The target is the exodeoxyribonuclease 7 small subunit from a Clostridiales bacterium.

Target sequence: MAEKRKKEPEKMTFEEASARLEEIVNTLETGAEPLDKMLALYEEGTALLRRANALLSDAEARVQKVTPEGETVPFEG

Starting binder sequence: SSSEEEERRLEEKKKLRERAEAQLDIAEELMRMLKRAERRERRRRERRRRRRRDDDDRRKQPKREQLIQALTQAFKEALKLLKEIAKLL

The two are predicted to dock like this:
Amino acid sequence: MAEKRKKEPEKMTFEEASARLEEIVNTLETGAEPLDKMLALYEEGTALLRRANALLSDAEARVQKVTPEGETVPFEG
Amino acid sequence: SSSEEEERRLEEKKKLRERAEAQLDIAEELMRMLKRAERRERRRRERRRRRRRDDDDRRKQPKREQLIQALTQAFKEALKLLKEIAKLL
């Protein structure tokens, strides 16, 4: 129970992912952890960054009122 | 007017996203390099008696400390960029 620090990235909001990422960065900056633990933190951090990026991409798609003038990629011509 | 502001916001978000994605790519490559360095260190511990030949390896591979620092910096920058994008939403 007391050791449940890991949250599933798929269930995090952007704010939760950001807060965890700040924790990870702070821990890495103090520099006291063994390499194995630092690698695990980097792996978690990468997943959280991808999650955060995906959440923002999804939010942008929902606010897509302005069509790019290029009318780009889906065009078959 | 407000149409110009919206275009500026969209352009800024695109630039920030490109930078964030570049930082993610850098972090992934640095993690691969760090894992290789850890694997090498583990093998050195298992093979205690090595004659001399480390000069070549040492020159081609960055030190672990430099990799850690670069990786942490990439994380900080990516997080900062993603937060700035969120402000613009």

All structures and outcomes here are computed predictions, not measurements.

## Round 1

Problem: How does the binder fare with R17N written as R17->N, joined by L82->V?

Solution: It underperforms the parent sequence, here the starting design, in silico. In binder helix 1, N17 keeps the hydrogen bond to target N53 but loses arginine's contact with S57 and salt bridge to E60. In helix 3, L82 touches target F14, A52, N53 and L56, of which valine reaches only F14. Either shortening could be responsible.

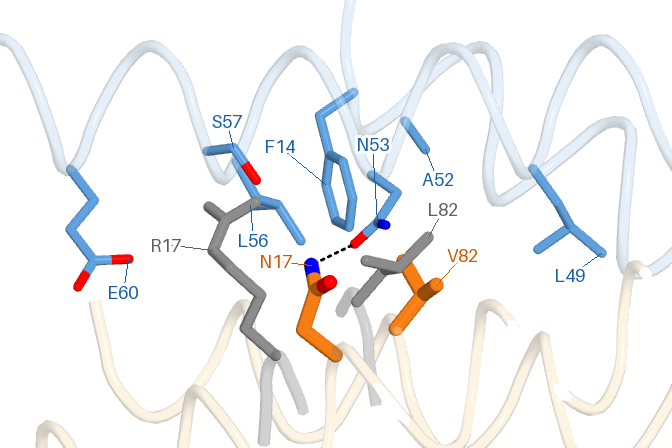
R17->N + L82->V, with old side chains in gray, new ones in orange and target residues, including F14, N53 and E60, in blue. Throughout, dashed lines are the polar contacts of just the one model drawn; a bond that most other predictions lack is treated as absent in the text.

## Round 2

Problem: What does E38->H + R64->N do?

Solution: Predicted affinity is essentially unchanged, so the parent sequence stays. Histidine replaces a like-charge pairing with target D36 by a hydrogen bond, while asparagine gives up most of arginine's contact with target L35. The effects may cancel, or both may be small.

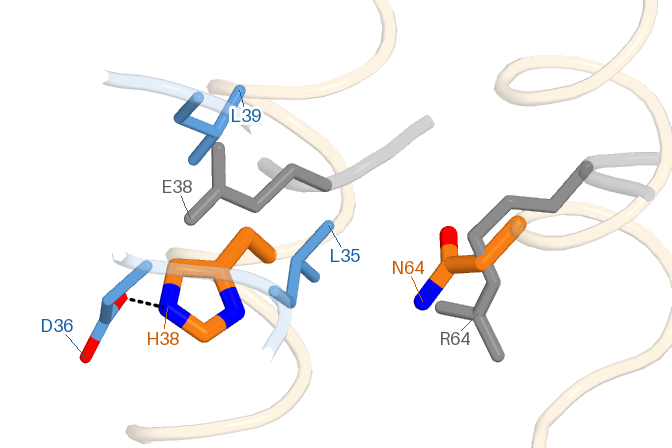
E38->H + R64->N beside target L35, D36 and L39.

## Round 3

Problem: What follows from E38->V?

Solution: The design scores level with the parent sequence and is not kept. Valine removes the negative charge near target D36 and still touches L35, but not L39. Relieving that repulsion again brings no net gain.

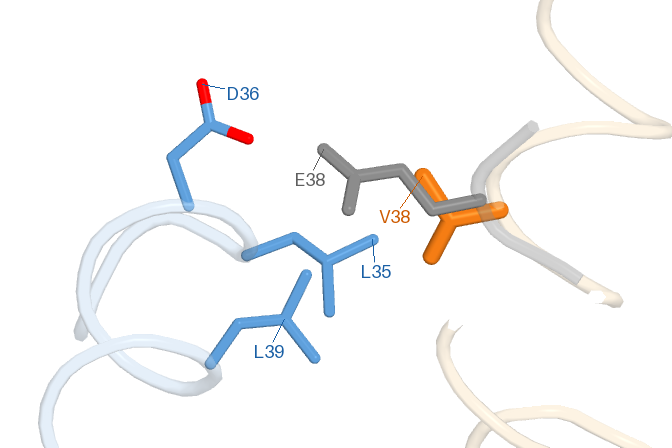
E38->V beside target L35, D36 and L39.

## Round 4

Problem: How does L10->W + R17->L compare with the parent sequence?

Solution: Predicted affinity falls sharply. Binder L10 has no stable partner, whereas tryptophan lies against target E60, V63 and Q64. Leucine at 17 touches target N53 and S57 but cannot form arginine's hydrogen bond or salt bridge. Losing these is a plausible cause, as in round 1, though tryptophan may contribute.

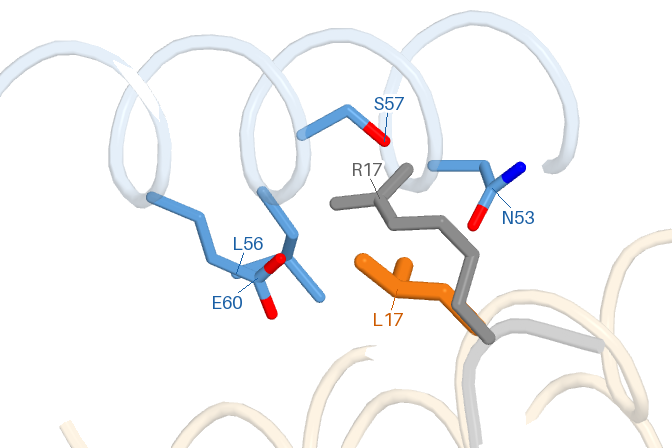
R17->L near target N53, L56, S57 and E60.

## Round 5

Problem: What does L82->V do alone?

Solution: It is predicted to destabilize the complex. Valine touches target F14 and L49 but loses A52, N53 and L56, and binder R17 loses its hydrogen bond to target N53. Leucine's extra length appears necessary to fill this largely hydrophobic site.

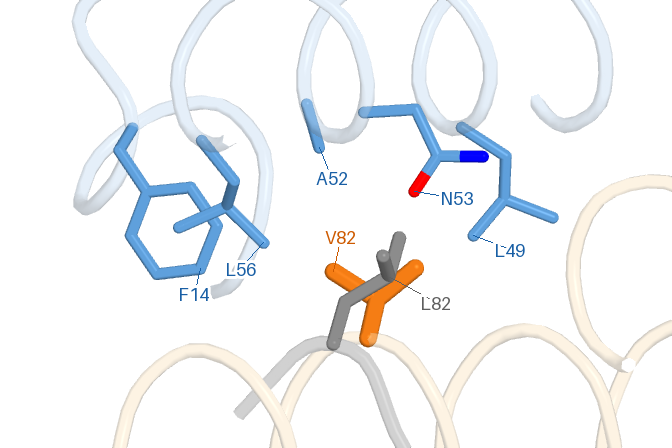
L82->V among target F14, L49, A52, N53 and L56.

## Round 6

Problem: What is the effect of F75->I + K83->Q?

Solution: The pair outperforms the parent sequence in silico and is carried forward. Isoleucine keeps phenylalanine's contacts with target Y42, T46 and L49, dropping L21 and G45. Glutamine exchanges a salt bridge to target E22 for a hydrogen bond. A smaller residue at 75 may let the helices sit more comfortably, but neither mutation is tested alone.

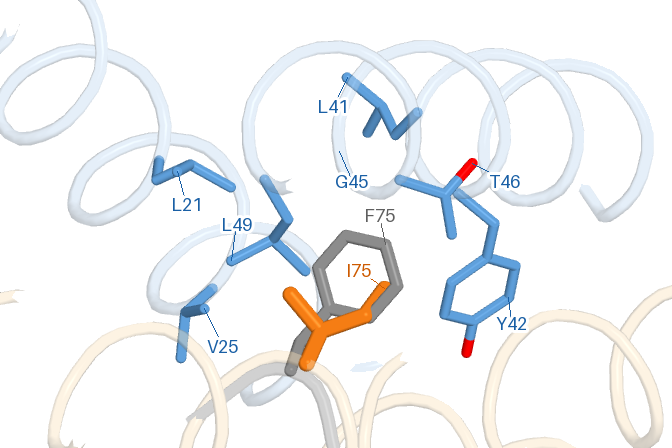
F75->I facing target L21, Y42, G45, T46 and L49.

## Round 7

Problem: What happens with L71->F?

Solution: The design scores below the parent sequence. The ring keeps leucine's contact with target Y42 and adds L28. However, the backbone hydrogen bond between binder I68 and target Y42 disappears, as does the bond from binder E21 to target N53. The added bulk may disturb the surrounding fit.

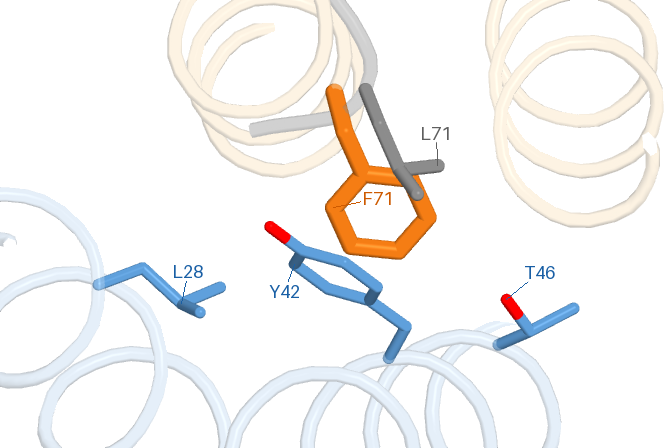
L71->F near target L28, Y42 and T46.

## Round 8

Problem: How does I68->A + L71->F fare?

Solution: The predicted effect is neutral, and neither mutation is kept. Binder F71 now reaches target T46 as well as L28 and Y42, while alanine only grazes Y42. Comparison with round 7 suggests that trimming position 68 makes room for the ring.

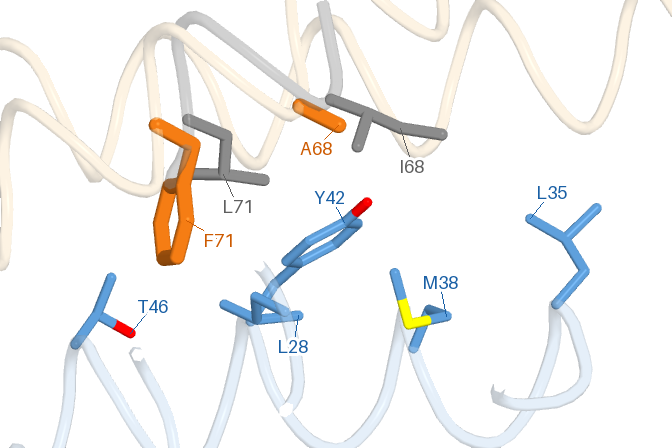
I68->A + L71->F with target L28, L35, M38, Y42 and T46.

## Round 9

Problem: What does M31->F change?

Solution: Predicted affinity holds steady, and methionine stays. Phenylalanine retains contact with target Y42 and E43 and trades T46 for L39, while binder K35 loses its salt bridge to target E43. The ring seems to rearrange contacts without improving them.

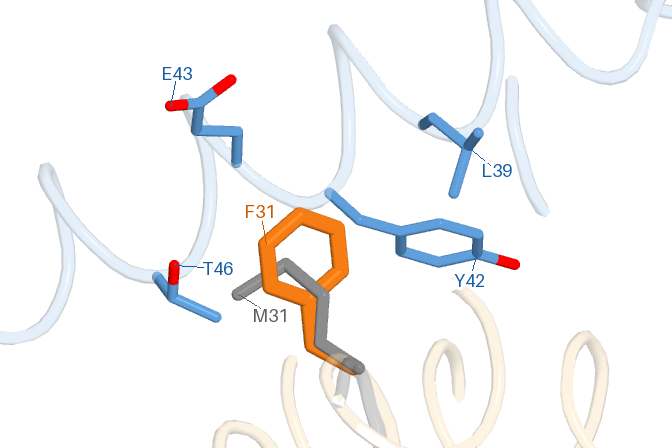
M31->F against target L39, Y42, E43 and T46.

## Round 10

Problem: What results from D57->E + I68->M?

Solution: The design ties with the parent sequence in silico and is set aside. Position 57, in binder helix 2, has no lasting target contact with either side chain. Methionine preserves the backbone hydrogen bond to target Y42 and adds packing against L35, M38 and Y42. Losses elsewhere, including binder E21's bond to target N53, may offset this.

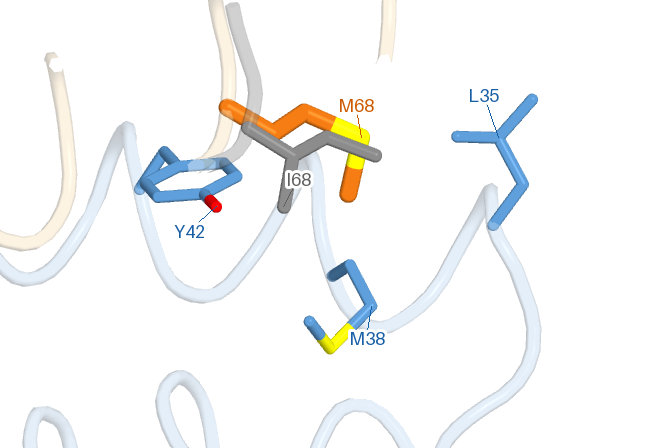
I68->M beside target L35, M38 and Y42.

## Round 11

Problem: How does the complex respond to L24->N + K76->Q?

Solution: The predicted effect is strongly negative. Binder L24 rests on target L49 and R50, whereas asparagine touches only L49. Glutamine still meets target V25, but a hydrogen bond replaces lysine's salt bridge to E29. Placing a polar amide against a hydrophobic surface is probably costly, although the two mutations are not separated.

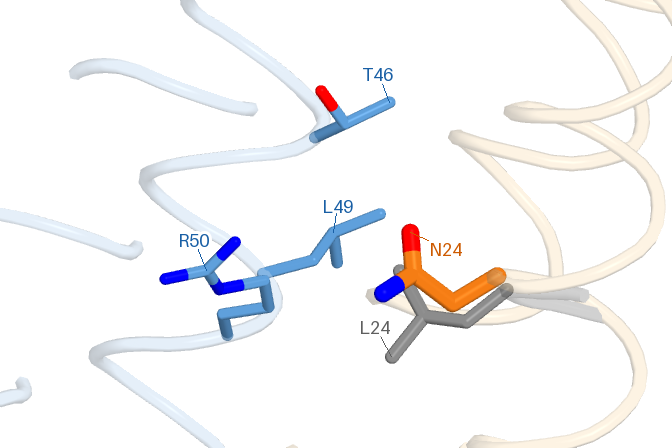
L24->N near target T46, L49 and R50.

## Round 12

Problem: What does L71->A + A78->R do?

Solution: The design scores far below the parent sequence. Binder 71 still touches target Y42, and binder 78 target L49, so their partners explain little. Binder E21 does lose its bond to target N53. Alanine may leave a cavity, and arginine may force bulk and charge into a hydrophobic site.

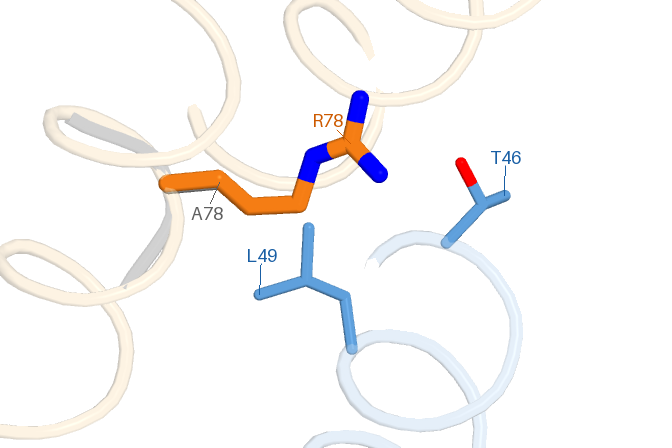
A78->R beside target T46 and L49.

## Round 13

Problem: What is the outcome of M31->L + I68->M?

Solution: Predicted affinity rises, and both mutations join the parent sequence. Leucine keeps contact with target Y42 and E43 while releasing T46. Methionine again adds packing against target L35, M38 and Y42, now without the losses of round 10. Since that round is neutral, the gain probably depends on L31 or on the combination.

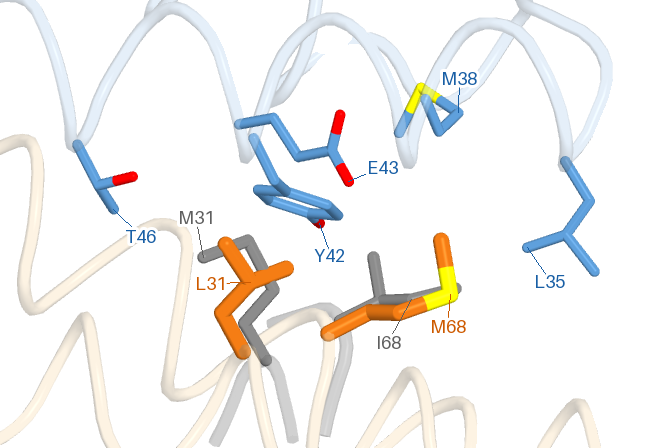
M31->L + I68->M around target L35, M38, Y42, E43 and T46.

## Round 14

Problem: How does L34->I + K76->F perform?

Solution: It matches the parent sequence in silico and is not adopted. Isoleucine loses leucine's contact with target Y42 and only brushes L39. Phenylalanine stays on target V25 but gives up the salt bridge to E29. That bridge thus looks dispensable, which hints that L24->N is the costlier mutation in round 11.

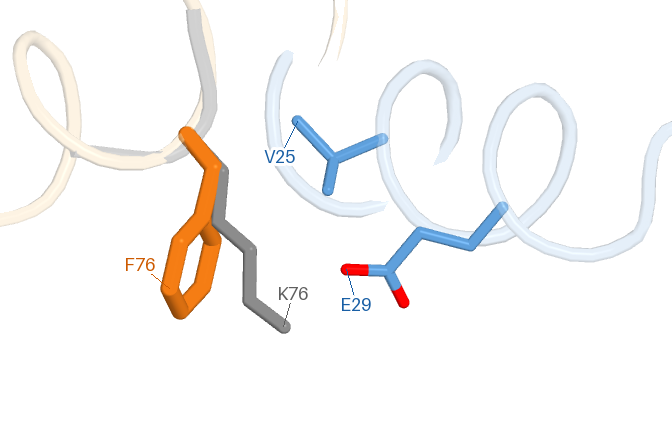
K76->F near target V25 and E29.

## Round 15

Problem: What follows from S3->T?

Solution: Predicted affinity barely moves, so serine remains. Neither side chain makes a stable target contact from this spot at the start of binder helix 1.

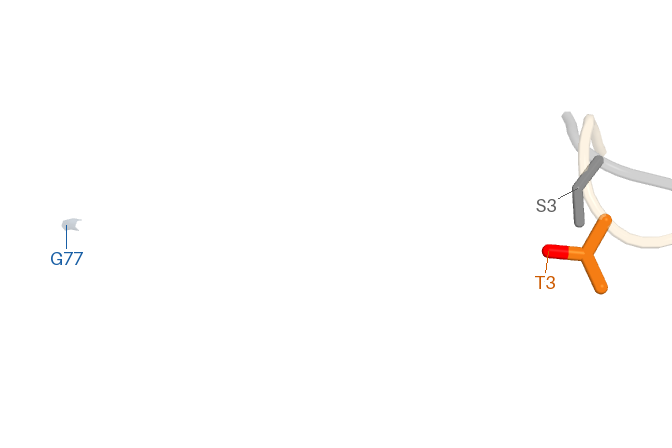
S3->T, shown with target G77.

## Round 16

Problem: What happens with R17->Y + A78->Y?

Solution: The pair is predicted to destabilize the complex. Binder Y78 keeps contact with target L49 and adds hydrogen bonds to N53, but binder Y17 loses arginine's links to target S57 and E60. Binder I75 also comes away from target Y42 and T46. The missing arginine, crowding at 78 or both could explain the result.

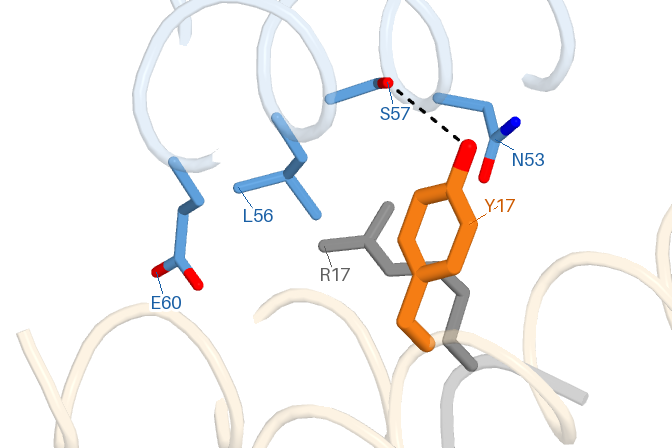
R17->Y near target N53, L56, S57 and E60.

## Round 17

Problem: What does K13->R do?

Solution: The predicted effect is positive, and the mutation enters the parent sequence. Lysine merely touches target E60, whereas arginine forms a salt bridge with it. Its longer reach and broad guanidinium group probably meet the carboxylate more easily.

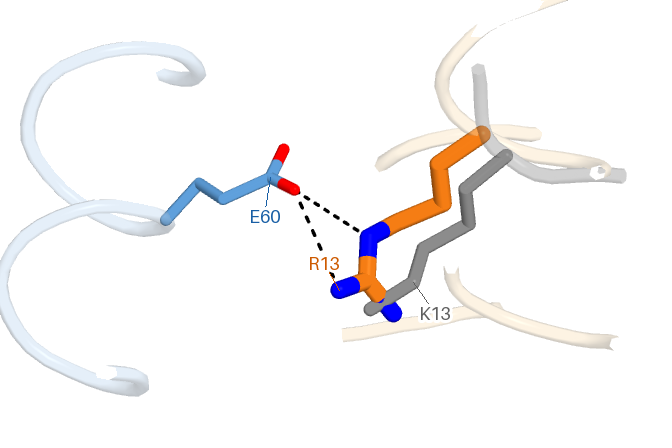
K13->R beside target E60.

## Round 18

Problem: How does P62->A fare?

Solution: It scores about the same as the parent sequence, which is retained. Neither residue at this position in binder helix 3 engages the target, and a new contact between binder R17 and target L56 brings no evident benefit.

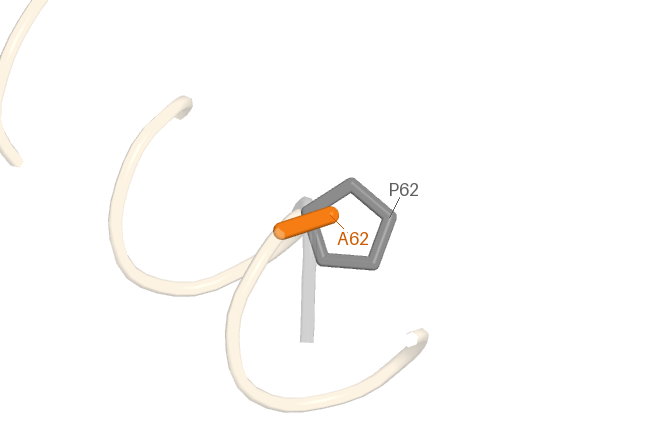
P62->A, with no target residue near enough to draw.

## Round 19

Problem: What is the effect of T72->Y + L79->I?

Solution: Predicted affinity falls. Tyrosine touches more of the target but swaps threonine's hydrogen bond to target Y42 for one to E29, which loses its salt bridge with binder K76. Isoleucine keeps target L21 but loses leucine's contacts with S18 and E22. Either mutation could account for the decline.

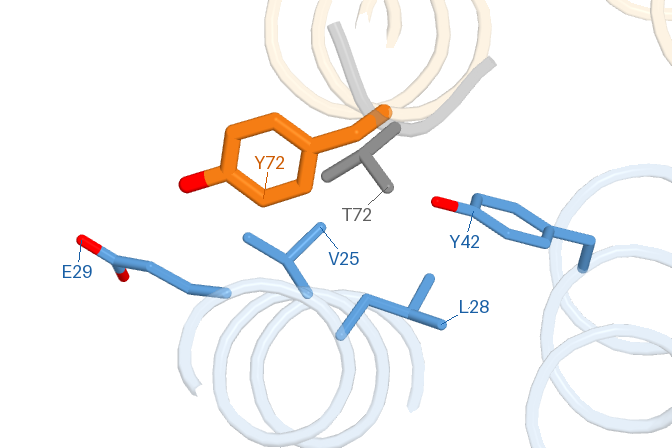
T72->Y among target V25, L28, E29 and Y42.

## The resulting design

The best design carries K13->R + M31->L + I68->M + F75->I + K83->Q. It scores far above the start, and its interface is predicted with confidence.

Final sequence: SSSEEEERRLEERKKLRERAEAQLDIAEELLRMLKRAERRERRRRERRRRRRRDDDDRRKQPKREQLMQALTQAIKEALKLLQEIAKLL

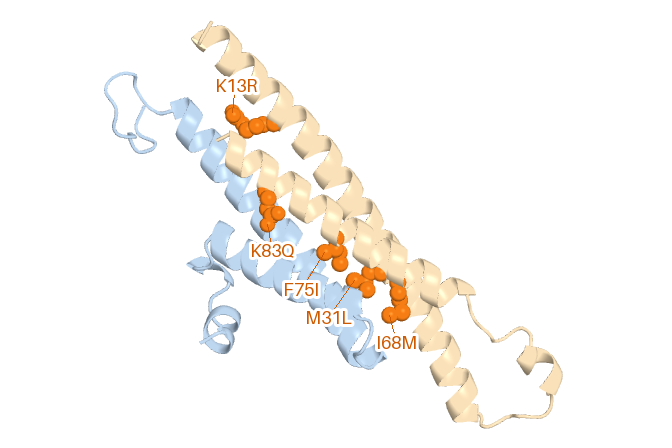
The whole final complex, with the target pale blue, the binder pale orange and side chains that differ from the start as orange spheres.

## What the target wants

The predictions favor a mostly aliphatic binder face along the target's hydrophobic stripe. Binder L31, M68, L71 and I75 surround target Y42, to which binder T72 adds a hydrogen bond. Binder L24 and the small A78 cover target L49, binder L79 meets target L21, and binder L82 spans target F14 to L56. Leucine at 71 and 82 is supported by single mutations, while most other preferences rest on pairs.

Around this core, the predictions favor complementary polar groups: arginines at binder 13 and 17 for target E60, binder E21 for target N53, and binder Q83 for target S18 and E22. The mutations tried at binder 3, 34, 38, 57, 62 and 64 make little predicted difference.

The models disfavor shortening binder L82, or enlarging L71 without making room. Designs that replace R17, make 24 polar, enlarge 78 or combine T72->Y + L79->I also underperform in silico. No added aromatic ring yields a predicted gain, so fit appears to matter more than extra contacts.